The surface that this binder covers, on a thioredoxin from an Armatimonadota bacterium, is made mostly of loops and the neighbouring helices. It offers exposed nonpolar side chains, fringed by charged ones, and stretches of backbone free to form hydrogen bonds. Nothing here has been made or assayed: all structures and binding effects are computed predictions.

Target sequence: MAVPKNPQSRVTAVKNISSSAKSVKKTKPAAQAKLPKLVDLGAEKCMPCKMMVPVLEELRKEYKGKLEVVFIDVWKDRDAGEKYKIRAIPTQIFYDKNGKELARHEGYIPKEDIIKIFKEKGVEL

Starting binder, a 90-residue miniprotein: MGEKLRRILDRAEENFPSEEMLRRMRELLEREPDRFSSDGELLIFLLSMQPYSLGPKDMYESYRKLYDAAKEIGDEEAAEVLRDFMEAVQ

Predicted structure:
């Protein structure tokens, strides 16, 4: 890593160091900064995935401002399934407020169990 | 409880599109055979996930094989659940 000699090189070098320091840029891909995040990967035509819809809506209402809830349709976004390396749908991925992956669950899961998993992993909602 | 569902899984095994799906269903059934009071509810629980690698056509065929087995065994409650799941993937 050479010392940058111009503004463009310095910016690139700083980005590389930051990326390399943790390989996690914080806040960006898995979470909005400062909120824990639940990502549900599924599909509209998947019956157990459809069963998650009311669970996600209840979470959005009940934990507004305290939990970010994201749904990704892996049949419409073909890269998402490979990016997250899922084996089944629906799959829920649990992130803390810093974007660290805490846990995964495969299949339908009721709201109360989602809250319990966050608590077991140190996230009080 | 779940004796008919086990027979359904056994009859559907030949050329089932996903051995992983079938294995997971058997494991759930063995672990929690009394979780629900009806075959329909128990079957919905067994179908709580599907393999990511299977598309709608393979999932339809999976449900159809289970449906045919349910009809052969005379488990009409399971058959109704599977009809709904077949419709959902179309």
């Amino acid at each position: 890593m050479a010392v940058p000699k111009n503004p463009q090189s310095r910016v690139t070098a700083v980005k590389n160091i930051s990326s390399s320091a943790k390989s996690v840029k914080k806040t960006k891909p898995a979470a909005q900064a400062k909120l824990p995040k639940l990502v549900d990967l599924g599909a509209e035509k998947c019956m157990p995935c459809k069963m998650m819809v009311p669970v996600l809506e209840e979470l959005r209402k009940e934990y507004k401002g305290k939990l970010e809830v994201v749904f990704i349709d892996v049949w419409k976004d073909r890269d998402a399934g490979e990016k997250y390396k899922i084996r089944a749908i629906p799959t829920q991925i649990f992130y803390d407020k810093n974007g660290k992956e805490l846990a995964r669950h495969e299949g339908y899961i009721p709201k109360e169990d989602i809250i319990k998993i966050f608590k077991e992993k140190g996230v009080e909602l | 409880m779940g004796e008919k569902l086990r027979r359904i899984l056994d009859r559907a095994e030949e050329n089932f599109p996903s051995e992983e799906m079938l294995r997971r269903m058997r494991e759930l059934l063995e672990r929690e055979p009394d979780r629900f009071s009806s075959d329909g509810e128990l079957l919905i629980f067994l179908l709580s996930m599907q393999p990511y690698s299977l598309g709608p056509k393979d999932m339809y065929e999976s449900y159809r094989k289970l449906y045919d087995a349910a009809k052969e065994i005379g488990d009409e409650e399971a058959a109704e659940v599977l009809r709904d799941f077949m419709e959902a993937v179309q």

The binder lays a loop across this surface, with its S48, Q50 and Y52 making backbone-to-backbone hydrogen bonds to the target's Y108, I89 and R87, respectively. Nearby, the binder's F85 and A88 rest on target M47, and its R24 forms a salt bridge with target E106. Each design below alters the binder and is compared with the best design so far.

Y52I replaces a tyrosine that packs against the target's V74, G81, I86, R87 and A88. The design is predicted to bind much more weakly. No reliable bound arrangement emerges, perhaps because a short, branched side chain can neither fill the ring's place nor suit the local backbone.

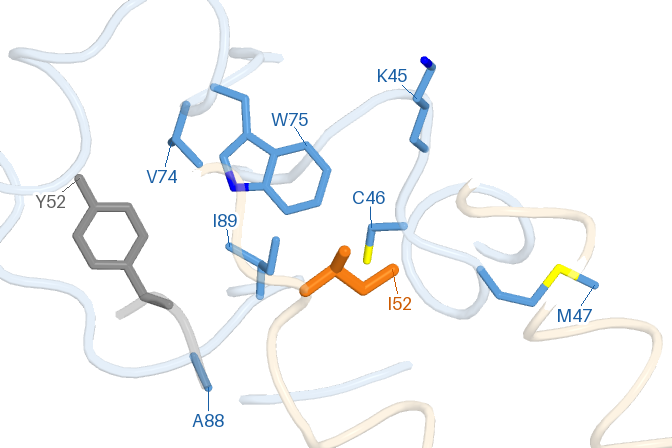
Y52I overlaid on the earlier pose near target V74, W75 and A88, with the old side chain gray, the new one orange and target residues blue. Each close-up shows one of several predicted models, with close polar atoms joined by dashes; the discussion ignores those that don't recur across predictions.

S53G removes a loop side chain that has no lasting contact with the target. Binding is predicted to be tighter, and this becomes the best design so far. The glycine makes no lasting contact either; its flexibility may help the loop settle beside the binder's Y52.

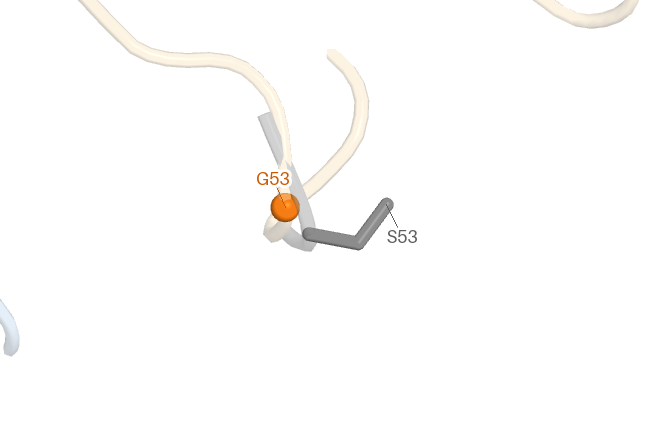
S53G, with no target residue close enough to draw.

Y52M exchanges the ring lying against target V74, G81 and I86 to A88 for a flexible chain. This design is predicted to bind more weakly. Methionine keeps the backbone bond and most of the packing but misses target G81, suggesting that it fills the site less completely.

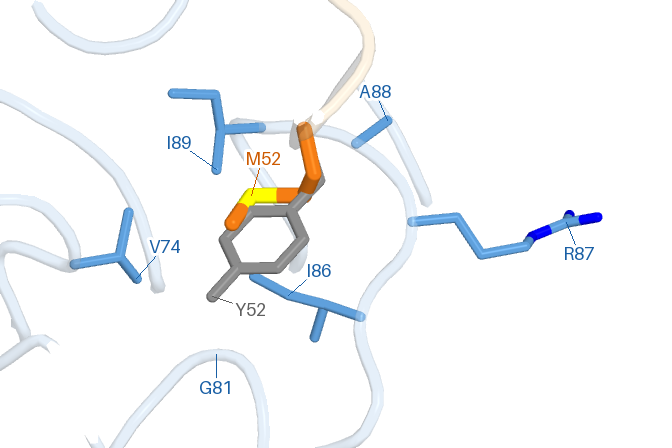
Y52M in overlaid poses, with target V74, G81 and I86 to I89.

G55F puts a ring on a loop glycine that grazes target W75. Weaker binding is predicted. The phenylalanine finds no stable partner, so the loop may give up glycine's freedom for nothing in return.

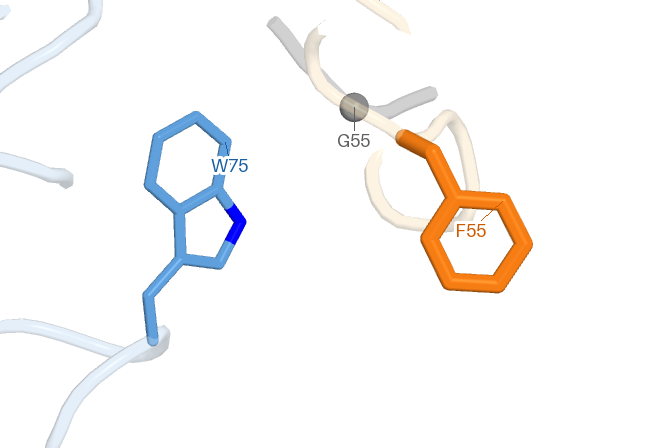
G55F beside target W75.

G55D gives the same glycine, at the edge of target W75, a small acidic side chain. It too is predicted to bind more weakly. Aspartate makes no persistent contact, and the similar result with such different chemistry points to the loss of glycine itself.

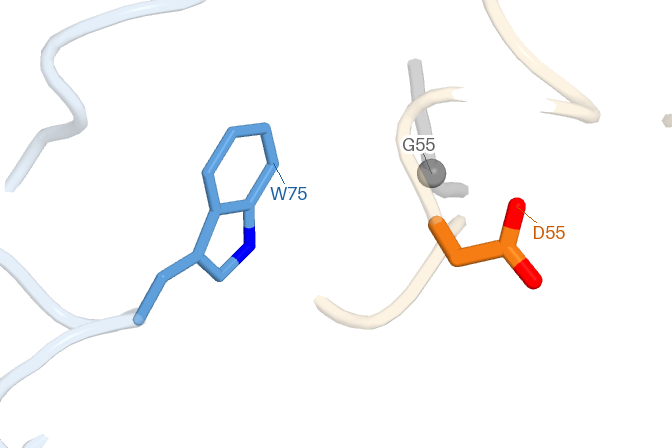
G55D beside target W75.

With Y52S, a small polar residue replaces the tyrosine that reaches target V74, G81 and I86. The prediction is for much weaker binding. Serine keeps the backbone bond, adds a hydrogen bond to the backbone of target R87, and touches R87 and A88. That apparently cannot repay the lost packing.

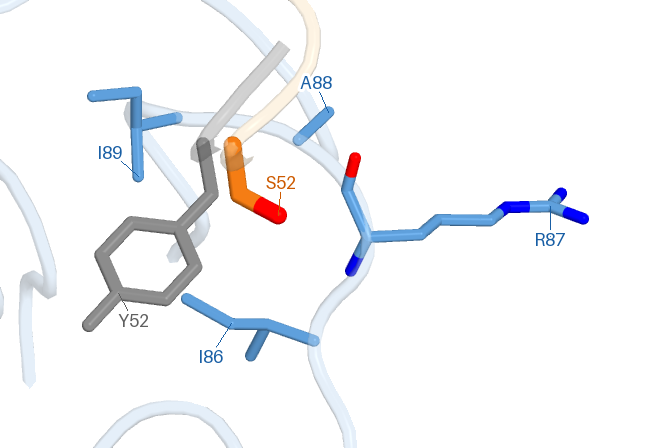
Y52S in overlaid poses, with target I86 to I89.

L54W enlarges a loop leucine that only brushes target W75. The design is predicted to bind far more weakly. The new tryptophan also just brushes W75, so the contacts do not explain the drop; its bulk may distort the loop.

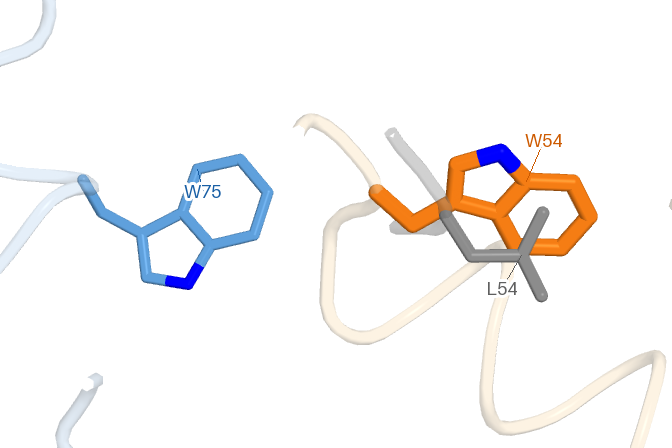
L54W beside target W75.

G55Y places tyrosine at the glycine that skims target W75. Binding is predicted to be weaker. Like phenylalanine and aspartate, tyrosine gains no firm contact, which supports the idea that the loop needs glycine's small size or flexibility here.

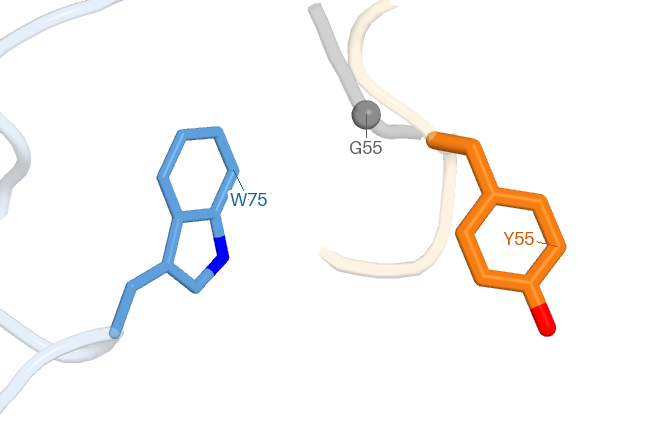
G55Y beside target W75.

M49F changes a loop methionine that, in the best design so far, packs against target A88, E106 and G107. The design is predicted to bind more tightly, and the substitution joins S53G. The ring lightly touches target P48, A88, I89, P90 and G107. A rigid, flat side chain may suit this largely nonpolar patch, although such light contacts leave the reason uncertain.

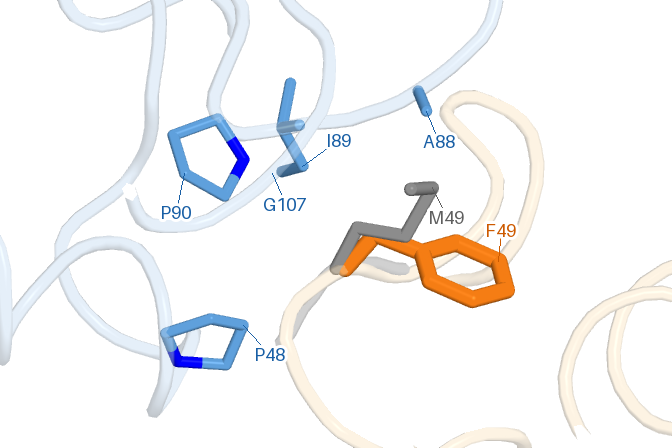
M49F in overlaid poses, with target P48, A88, I89, P90 and G107.

Q50E adds a charge to a loop residue that lies against target C46 and I89. The design is predicted to bind about as tightly, and glutamine stays. Glutamate packs against target C46 and P48 and preserves the backbone bond to I89, which may matter more than the side chain's tip.

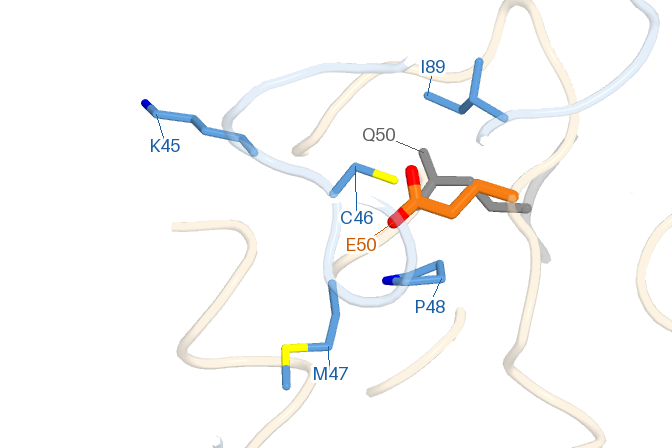
Q50E with target K45 to P48 and I89.

Y52A trims the tyrosine spanning target V74, G81 and I86 to A88 down to a methyl group. Predicted binding is weaker. Alanine retains the backbone bond and packs only against target R87 and A88, while the binder's P56 loses a contact with target K45. Backbone pairing seems unable to substitute for a filled site.

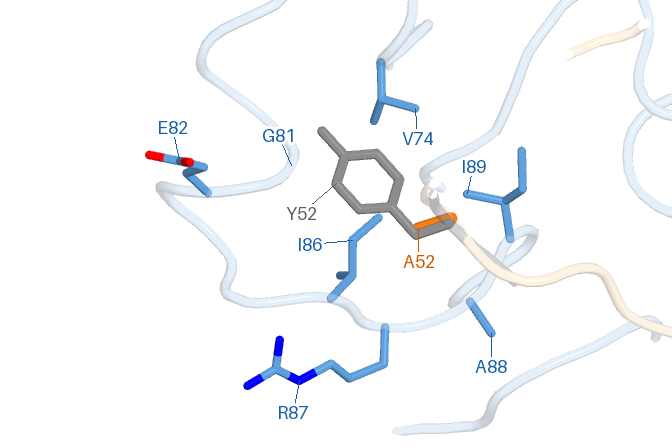
Y52A with target V74, G81, E82 and I86 to I89.

A88D alters the binder's own A88, a helix residue that rests on target M47 and hydrogen-bonds through its backbone to target K50. The design is predicted to bind more weakly. Aspartate still touches M47 and forms a salt bridge with K50. Elsewhere, binder R35 pairs with target D113 and binder S48 packs against target Y108, but binder P56 leaves target K45. Stripping water from a charge beside methionine may cost more than the salt bridges return.

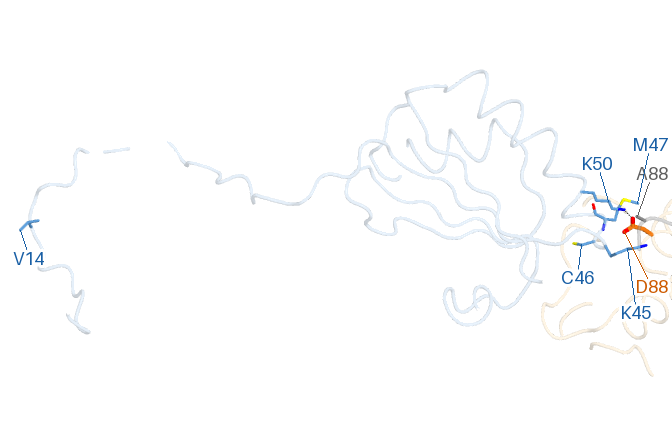
A88D with target K45, C46, M47 and K50.

F85Y adds a hydroxyl to the ring that sits on target M47, in the same binder helix. This design is predicted to bind more tightly and becomes the best design so far, carrying S53G and M49F with it. Tyrosine packs against the same methionine, so no new contact explains the gain; the hydroxyl may suit a partly exposed ring edge.

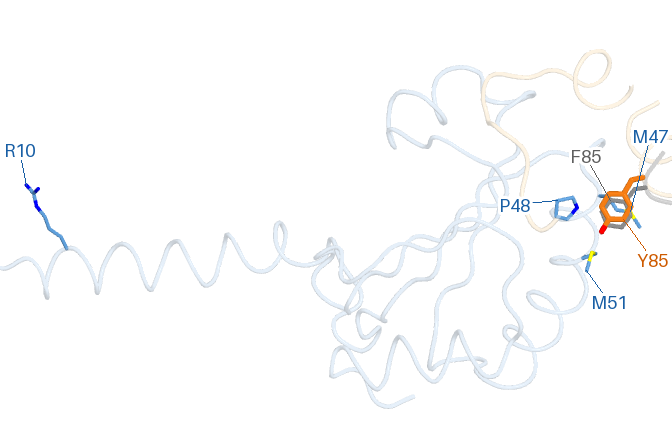
F85Y with target R10, M47, P48 and M51.

E27R reverses the charge of a helix residue with no regular target contact. Predicted binding is essentially unchanged, and the substitution is not kept. Arginine likewise finds no partner. The binder's R24 no longer lies near the like charge of target R87, to no evident benefit.

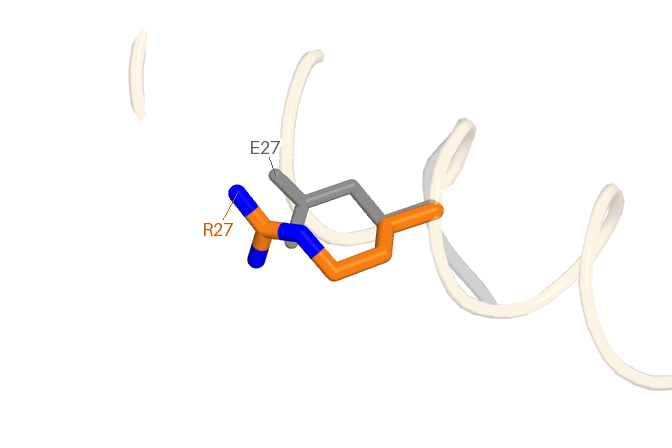
E27R, with no target residue close enough to draw.

Y52S, now in a binder that includes F49 and Y85, again removes the ring that packs against target V74, G81 and I86 to A88. The design is predicted to bind more weakly. Serine hydrogen-bonds to the backbone of target I86 and R87 and touches I86 to A88, but does not reach V74 or G81. The penalty is milder than before, possibly because the rest of the interface holds better.

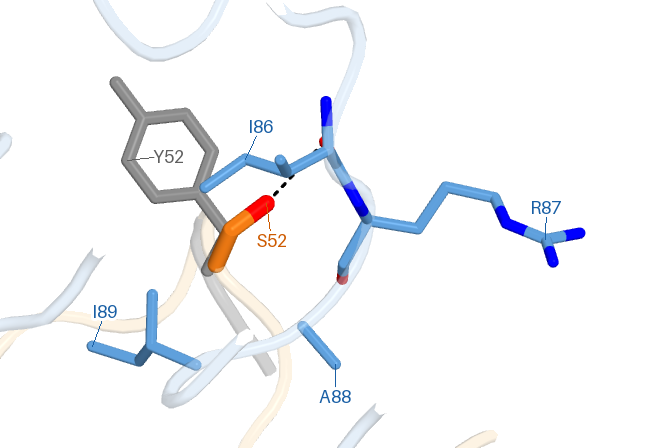
Y52S in the binder carrying F49 and Y85, in overlaid poses with target I86 to I89.

Y85K swaps the ring on target M47 for a flexible, positively charged chain. Much weaker binding is predicted. The model yields no dependable placement of the binder, plausibly because lysine is a poor cover for a nonpolar methionine.

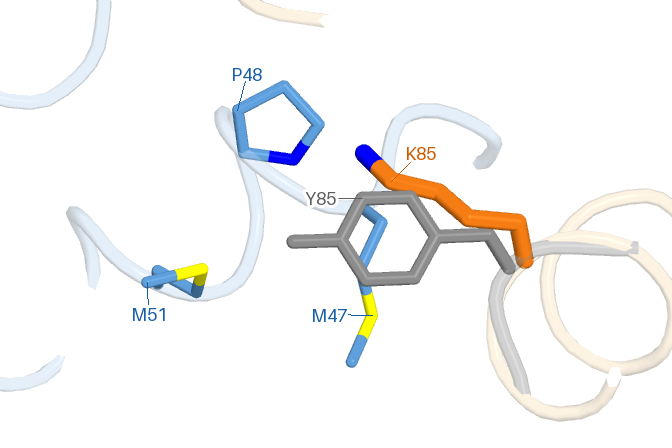
Y85K overlaid on the earlier pose, with target M47, P48 and M51.

Y85R replaces that tyrosine on target M47 with arginine. This design is also predicted to bind far more weakly. Arginine does pack against M47, although binder P56 loses its contact with target K45. Together with lysine, it suggests that the position calls for an uncharged ring and that contact alone is insufficient.

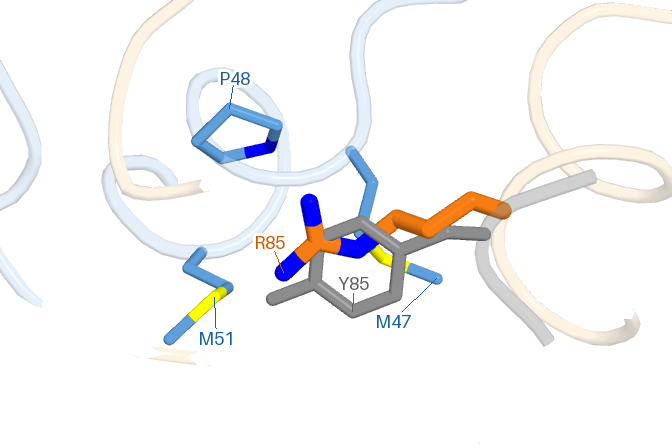
Y85R with target M47, P48 and M51.

The best design overall combines M49F, S53G and F85Y. It is predicted to bind much more tightly than the starting binder, with a confidently modelled interface in which its F49 packs against target A88.

Final sequence: MGEKLRRILDRAEENFPSEEMLRRMRELLEREPDRFSSDGELLIFLLSFQPYGLGPKDMYESYRKLYDAAKEIGDEEAAEVLRDYMEAVQ

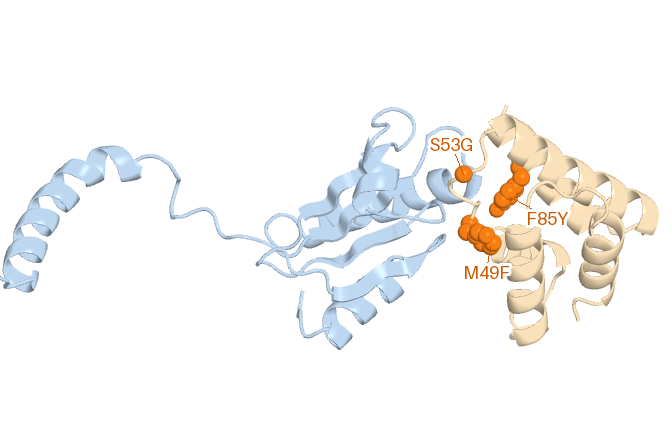
The final complex, with the target pale blue, the binder pale orange and the side chains changed from the start as orange spheres.

For this target, the predictions favor a binder loop whose positions 48, 50 and 52 pair with the backbone of target Y108, I89 and R87, supported by aromatic side chains. Position 52 does best as tyrosine, reaching target V74, G81 and I86. Position 49 favors phenylalanine over methionine against target A88, and position 50 accepts glutamine or glutamate beside target C46. Glycine is preferred at binder positions 53 and 55. Over target M47, the predictions favor tyrosine at binder position 85 and alanine over aspartate at 88. They weigh against smaller, nonaromatic residues at 52, tryptophan at 54 and charged residues against target M47, even where a substitution adds a hydrogen bond or salt bridge.